# Mutating a minibinder against a Bacteroidota HTH gntR-type domain

The target, an HTH gntR-type domain-containing protein from Bacteroidota, offers a site where arginines and other polar groups lie beside exposed nonpolar side chains. A binder has to cover the greasy parts while compensating the polar groups for the water it displaces. Our 73-residue minibinder approaches this surface mainly with its second and fourth helices. Nothing here has been made or assayed; all structures and outcomes are computed.

Target sequence: MDFKTNKPIYQQIVDFCFSKILTHEWTADERIVSVRELSTQLAVNSRTVLKAYEYLQAEDIIYPERGMGFYLSKDAMKKVMKIQKKEFFENQLADLFNIMDLLGISMDEITERYNKLKNSSS

Starting binder: SRDEEALALFEELLKEGDNAMRAFRLLEDAIDQNNVELAERMIELFEQYQGDSENYEDAKHIFEEYLEERAAQ

Folding the sequences together gives this model.
């Protein structure tokens, strides 16, 4: 029997970093928080933070500078958007459809609720 | 030896400057093997080549966490 597992801690740290990028709290070509600093801030082991930064560097979202730490890539926002859209369509939406089937929620009801939100005053 | 080969690669990575993640990987491999002497020598090399850097401070912090965990069991 296969159980749905919780997201690994390093992936949760990656999601935290994605949030900082998407909200513009981290700025392209500026230094991001160090491994040590983030480890302290999140109360997680620094090797777990390093694993998250390894992922971010492999995706070219961050880059190292000798002696200066890690910096946010110019294309980071574009890359994060692409990753997050892929995750949304391949996993989150699939999970949503399964829950909708269990609860008997139709796409018509979803569309109606979405349209009500769009019709609210700005 | 394998340790001396790892140290030679580690030293070369430190000279290149944009290989911090690969250097951290070698340090972590030494830690995962519980090779305290190799990890300590890597920290000494890091200090020698990049002792004023944030990357050295991160490496030193990683090693200190390892030593604390090791002592606590």
């Amino acid at each position: 029997m296969d159980f749905k597992t919780n997201k690994p801690i390093y992936q949760q740290i990656v999601d935290f970093c994605f949030s900082k990028i998407l909200t513009h709290e981290w700025t392209a070509d500026e230094r991001i928080v160090s491994v040590r600093e983030l480890s302290t801030q999140l109360a997680v082991n620094s090797r777990t933070v390093l694993k998250a930064y390894e992922y971010l560097q492999a995706e070219d979202i961050i880059y190292p500078e000798r002696g200066m730490g890690f910096y946010l890539s110019k294309d980071a926002m574009k890359k994060v958007m692409k990753i997050q859209k892929k995750e949304f369509f391949e996993n989150q939406l699939a999970d949503l459809f399964n829950i909708m089937d269990l609860l008997g929620i139709s796409m018509d009801e979803i569309t109606e609720r979405y349209n009500k939100l769009k019709n609210s005053s700005s | 030896s394998r340790d001396e080969e790892a140290l030679a690669l580690f030293e070369e990575l430190l000279k290149e400057g944009d290989n911090a993640m690969r250097a951290f990987r070698l340090l972590e491999d030494a830690i995962d093997q519980n090779n305290v002497e190799l990890a300590e020598r890597m920290i000494e090399l890091f200090e020698q080549y990049q002792g004023d850097s944030e990357n050295y401070e991160d490496a030193k912090h990683i090693f200190e966490e390892y030593l604390e965990e090791r002592a606590a069991q």

Every mutation is in the binder, and every mutant is compared with the parent sequence, meaning the best design up to that point.

1. I31V shortens a helix 2 isoleucine that only grazes target Arg47. The mutant scores below the parent sequence and is set aside. It has no reliable docked model, and so faint an original contact does little to explain the loss.

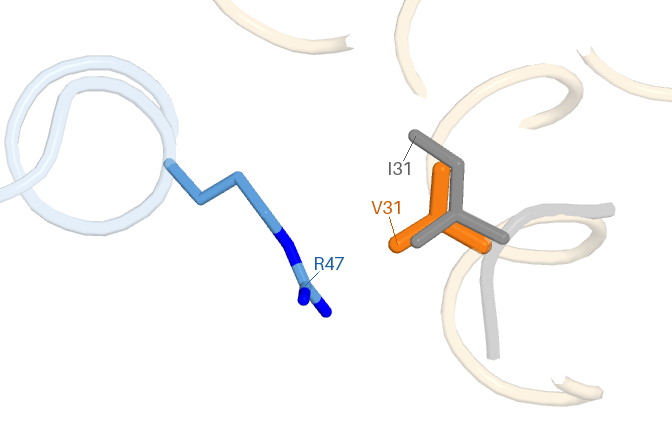
I31V beside target Arg47, with the old side chain gray, the new one orange and target residues blue. In every panel, a dashed line is a polar contact in that particular model; the text counts only contacts that most of the models share.

2. I62F puts an aromatic ring on helix 4, where isoleucine rests against target Arg47. This also scores below the parent sequence. Its placement is uncertain, but the ring may be too bulky for the space that isoleucine fills.

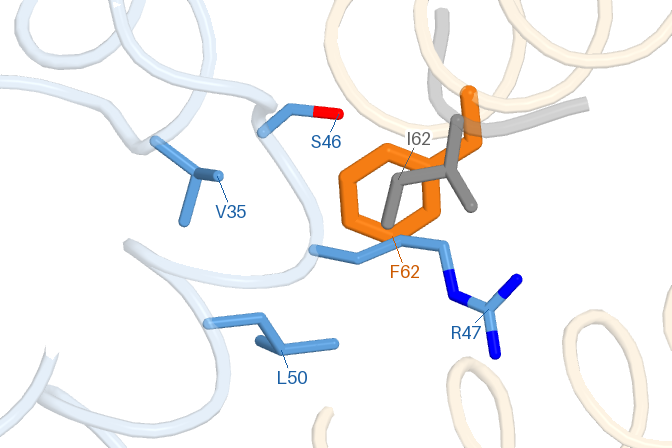
I62F with target Val35, Ser46, Arg47 and Leu50.

3. D18S+M21K changes a loop aspartate that brushes target Pro64 and a helix 2 methionine lying against target Leu50, Tyr53, Glu54 and Phe70. The pair scores far below the parent sequence, with no dependable binding geometry. Placing a charge on that largely nonpolar patch is the likelier cause, although neither mutation is tried alone.

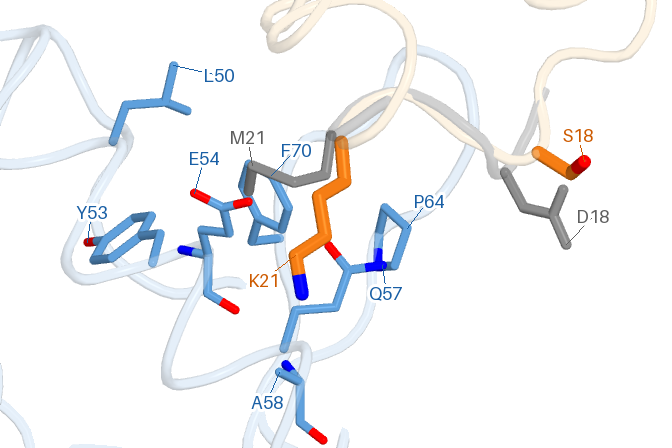
D18S+M21K laid onto the parent's pose, with target Leu50, Tyr53, Glu54, Pro64 and Phe70.

4. H61F replaces a helix 4 histidine that leans on target Arg36. The mutant scores above the parent sequence and takes its place. Phenylalanine keeps the Arg36 contact and also reaches target Ser46, while binder Glu54 trades its packing on target Ser34 for Met68. A larger, less polar ring probably covers the arginine better and costs less to strip of water.

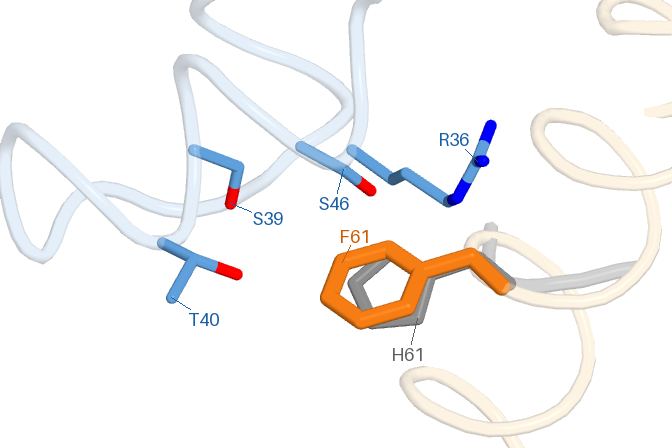
H61F with target Arg36, Ser39, Thr40 and Ser46.

5. E65D removes one methylene from a helix 4 glutamate that packs against and hydrogen-bonds to target Asn45 and Ser46, including the Ser46 backbone. The result scores below the parent sequence. Aspartate still bonds to Ser46 but loses Asn45 and the packing on both residues. The charge is unchanged, so reach seems to matter.

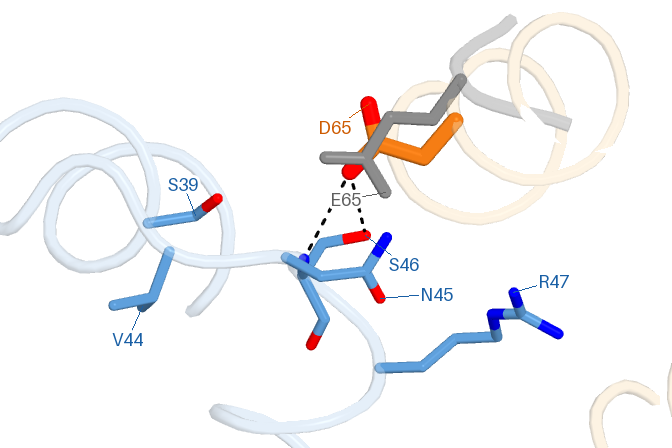
E65D with target Asn45, Ser46 and Arg47.

6. D58P substitutes proline for a helix 4 aspartate that touches target Val35 and engages Arg36 through both a salt bridge and a bond to its backbone. It scores far below the parent sequence and cannot be docked with confidence. Proline can make neither polar interaction and, lacking an amide hydrogen, may also distort the helix.

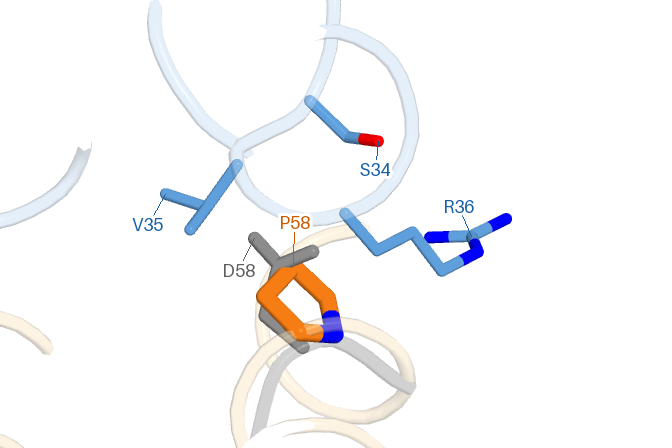
D58P laid onto the parent's pose, with target Ser34, Val35 and Arg36.

7. E65S places a small hydroxyl side chain where glutamate spans target Asn45 and Ser46. This mutant scores far below the parent sequence, and no trustworthy complex emerges. Serine is shorter than aspartate and uncharged, so it presumably preserves even less of the hydrogen-bond network.

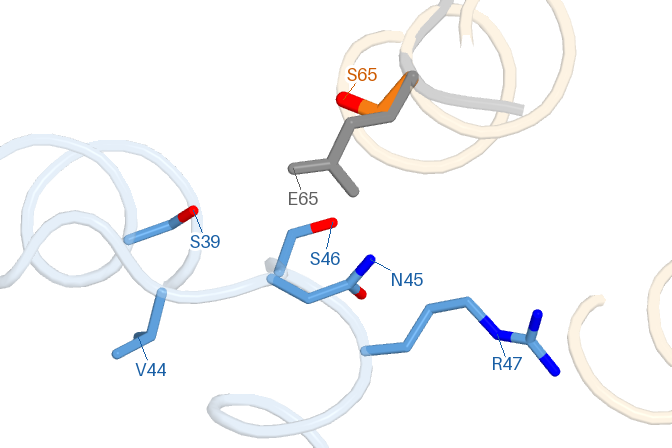
E65S with target Val44, Asn45 and Ser46.

8. E28F exchanges a helix 2 glutamate that forms a salt bridge with target Arg47 and packs against Arg47 and Leu50. The score is about level with the parent sequence, which is retained. The ring touches both residues but gives up the salt bridge. Binder Phe61 gains target Ser39, while binder Ile62 leaves Arg47 and binder Glu65 and Glu69 lose their hydrogen bonds to Asn45. Nonpolar coverage may offset these losses, and the Asn45 bonds alone do not appear decisive.

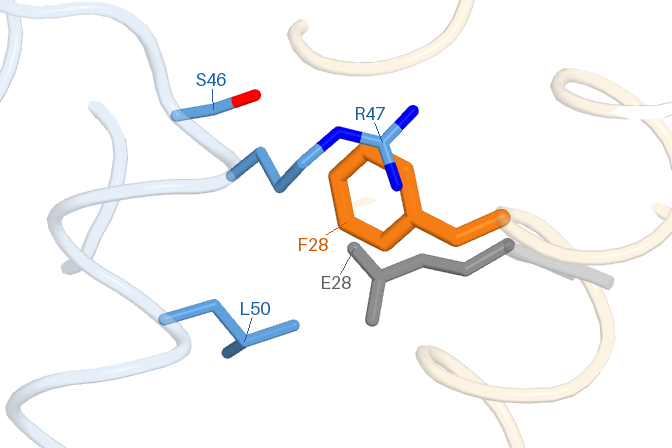
E28F with target Ser46, Arg47 and Leu50.

9. I62Q brings a polar amide to the position where isoleucine meets target Arg47. It scores far below the parent sequence, without a credible docked arrangement. Together with I62F, this suggests that the position needs both nonpolar character and a compact shape.

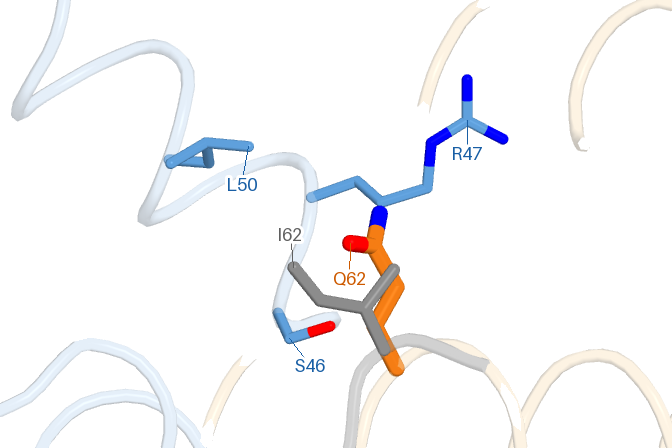
I62Q laid onto the parent's pose, with target Ser46, Arg47 and Leu50.

10. F24L+E57K alters a helix 2 phenylalanine that contacts target Leu50 and Phe70, and a helix 4 glutamate that lies against target Arg36. The double mutant scores far above the parent sequence, and both mutations are carried forward. Leucine keeps only Leu50, and lysine still packs on Arg36 despite their like charges. Binder Met21 now reaches target Gln57, and binder Ile31 settles against Arg47. Perhaps the smaller leucine lets helix 2 seat more closely, but the contacts do not readily explain so large a gain, and neither mutation can be credited separately.

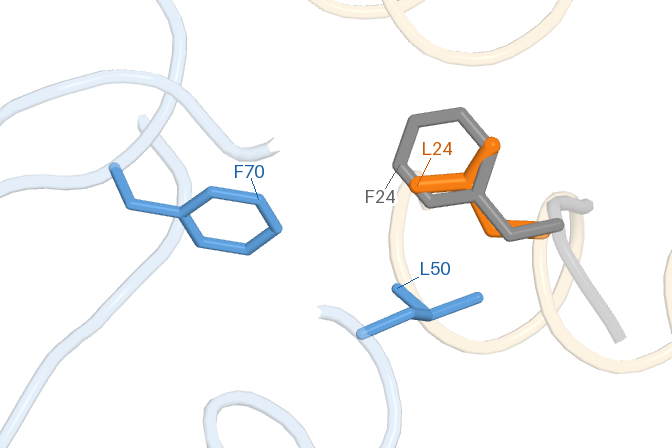
The F24L mutation with target Leu50 and Phe70.

11. N55F enlarges a helix 4 asparagine that makes only glancing contact with target Glu65, Gly67 and Gly69. Scoring above the parent sequence, this mutant becomes the new parent. The ring lies across target Pro64, Gly67, Gly69 and Phe70, while binder Ser53 loses touch with Gly67. Glycines leave the backbone exposed, and with proline and phenylalanine alongside they probably make a good shelf for a flat hydrophobic group.

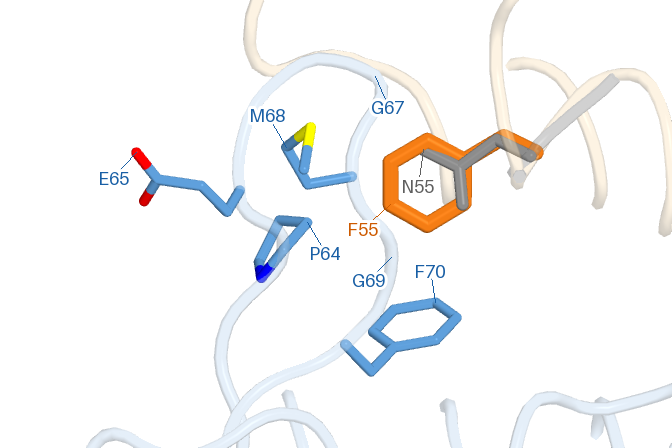
N55F with target Pro64, Gly67, Gly69 and Phe70.

12. L24E introduces a carboxylate where leucine sits on target Leu50. The mutant scores far below the parent sequence. Glutamate still touches Leu50, but binder Glu28 loses its salt bridge to target Arg47 and binder Glu54 its backbone hydrogen bond to Arg36. A charge pressed against leucine is probably costly to desolvate, and it appears to unsettle the surrounding interface.

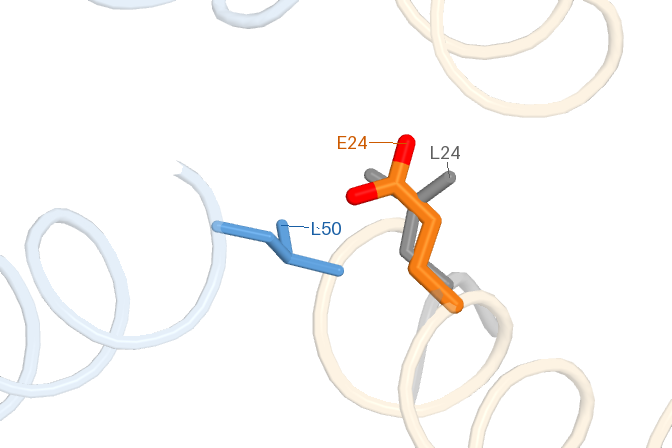
L24E with target Leu50.

13. E65Y swaps the glutamate bonded to target Asn45 and Ser46 for tyrosine. This scores far below the parent sequence too. Tyrosine scarcely meets Asn45, binder Glu69 loses its bonds to target Asn45 and Arg47, and binder Ile31 comes off Arg47. With both shorter and bulkier replacements falling behind, the site seems to need a carboxylate at glutamate's length.

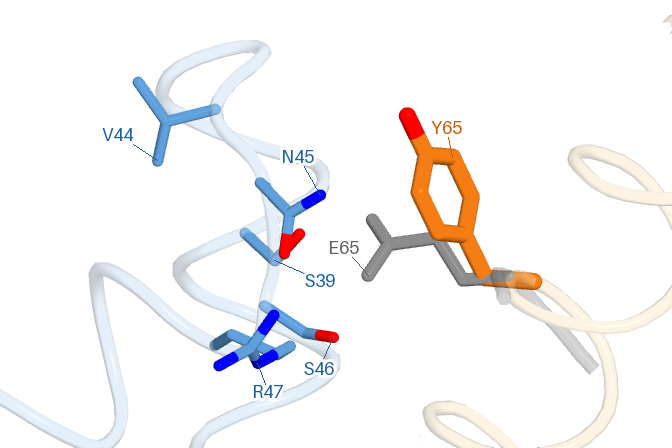
E65Y with target Asn45, Ser46 and Arg47.

14. E16D+F61Y shortens a loop glutamate with no persistent target contact and adds a hydroxyl to the ring resting on target Arg36 and Ser46. The pair scores about the same as the parent sequence and is not kept. Aspartate just brushes target Arg66, while tyrosine preserves the packing and adds a hydrogen bond to target Thr40. That bond may merely repay the hydroxyl's lost hydration, though the two mutations could also mask each other.

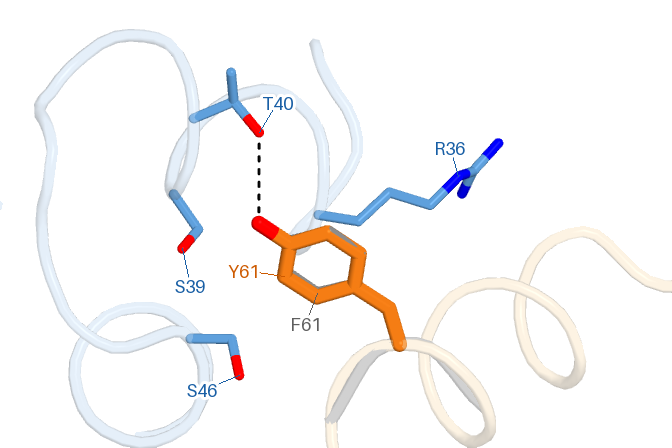
The F61Y mutation with target Arg36, Ser39, Thr40 and Ser46.

15. F61E replaces that same ring, against target Arg36 and Ser46, with an acidic side chain. It scores below the parent sequence. Glutamate touches Arg36 without forming a salt bridge and loses Ser46. Binder Ile62 picks up target Ser46 and Leu50, but the binder's Glu54 backbone bond to Arg36 and its Glu69 salt bridge to Arg47 disappear. From this position, Arg36 seems better served by an aromatic face than by an opposite charge.

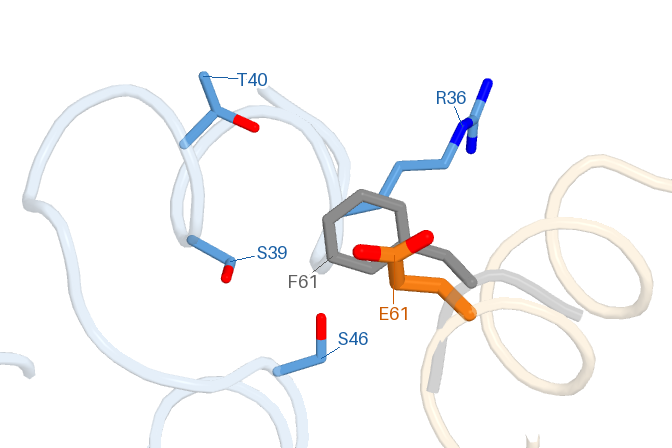
F61E with target Arg36, Thr40 and Ser46.

16. I31F enlarges the isoleucine that now packs on target Arg47. The score is essentially unchanged, so the parent sequence stands. Phenylalanine keeps the Arg47 contact, while binder Glu54 gains target Gly69 and binder Phe55 loses Gly67. Given the earlier valine result, this position may need a minimum bulk and gain little beyond it.

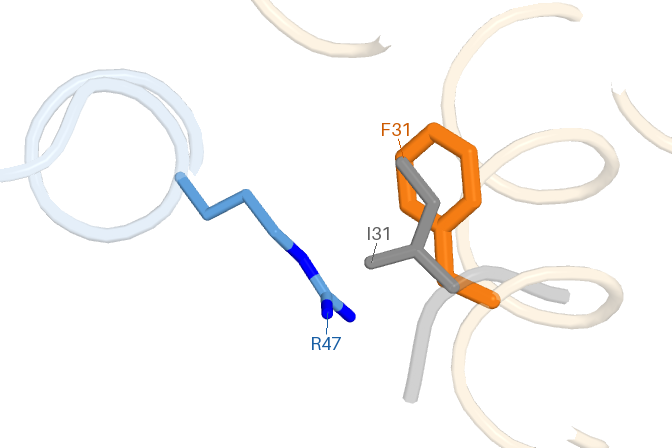
I31F with target Arg47.

The best design overall comes from mutant 11. It carries F24L+N55F+E57K+H61F, scores far above the starting binder and has a confidently predicted interface.

Final binder: SRDEEALALFEELLKEGDNAMRALRLLEDAIDQNNVELAERMIELFEQYQGDSEFYKDAKFIFEEYLEERAAQ

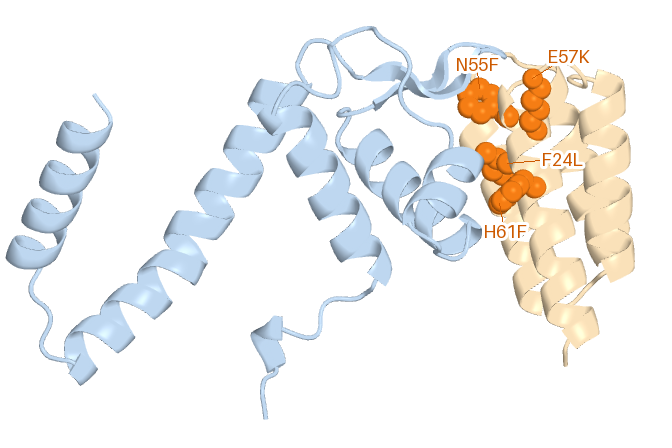
The whole final complex, with the target pale blue, the binder pale orange and side chains that differ from the start as orange spheres.

For this target, the predictions favor nonpolar packing alongside accurately placed carboxylates. On binder helix 2, Met21 and Leu24 cover the patch around target Leu50, and Ile31 or a phenylalanine rests on Arg47. On helix 4, they favor an aromatic at 55 over the target's Pro64 to Phe70 shelf, another at 61 against Arg36, and isoleucine at 62. Lys57 is supported only in combination with Leu24.

Among the binder's polar residues, the predictions favor keeping Asp58 on target Arg36 and Glu65 across Asn45 and Ser46. Binder Arg25, Glu54 and Glu69 make further salt bridges that no mutation probes directly, whereas Glu28 can give way to a ring. The changes to avoid are acids at 24 or 61, proline at 58, valine at 31, a polar or bulky residue at 62, a shorter or aromatic side chain at 65 and, probably, a charge at 21.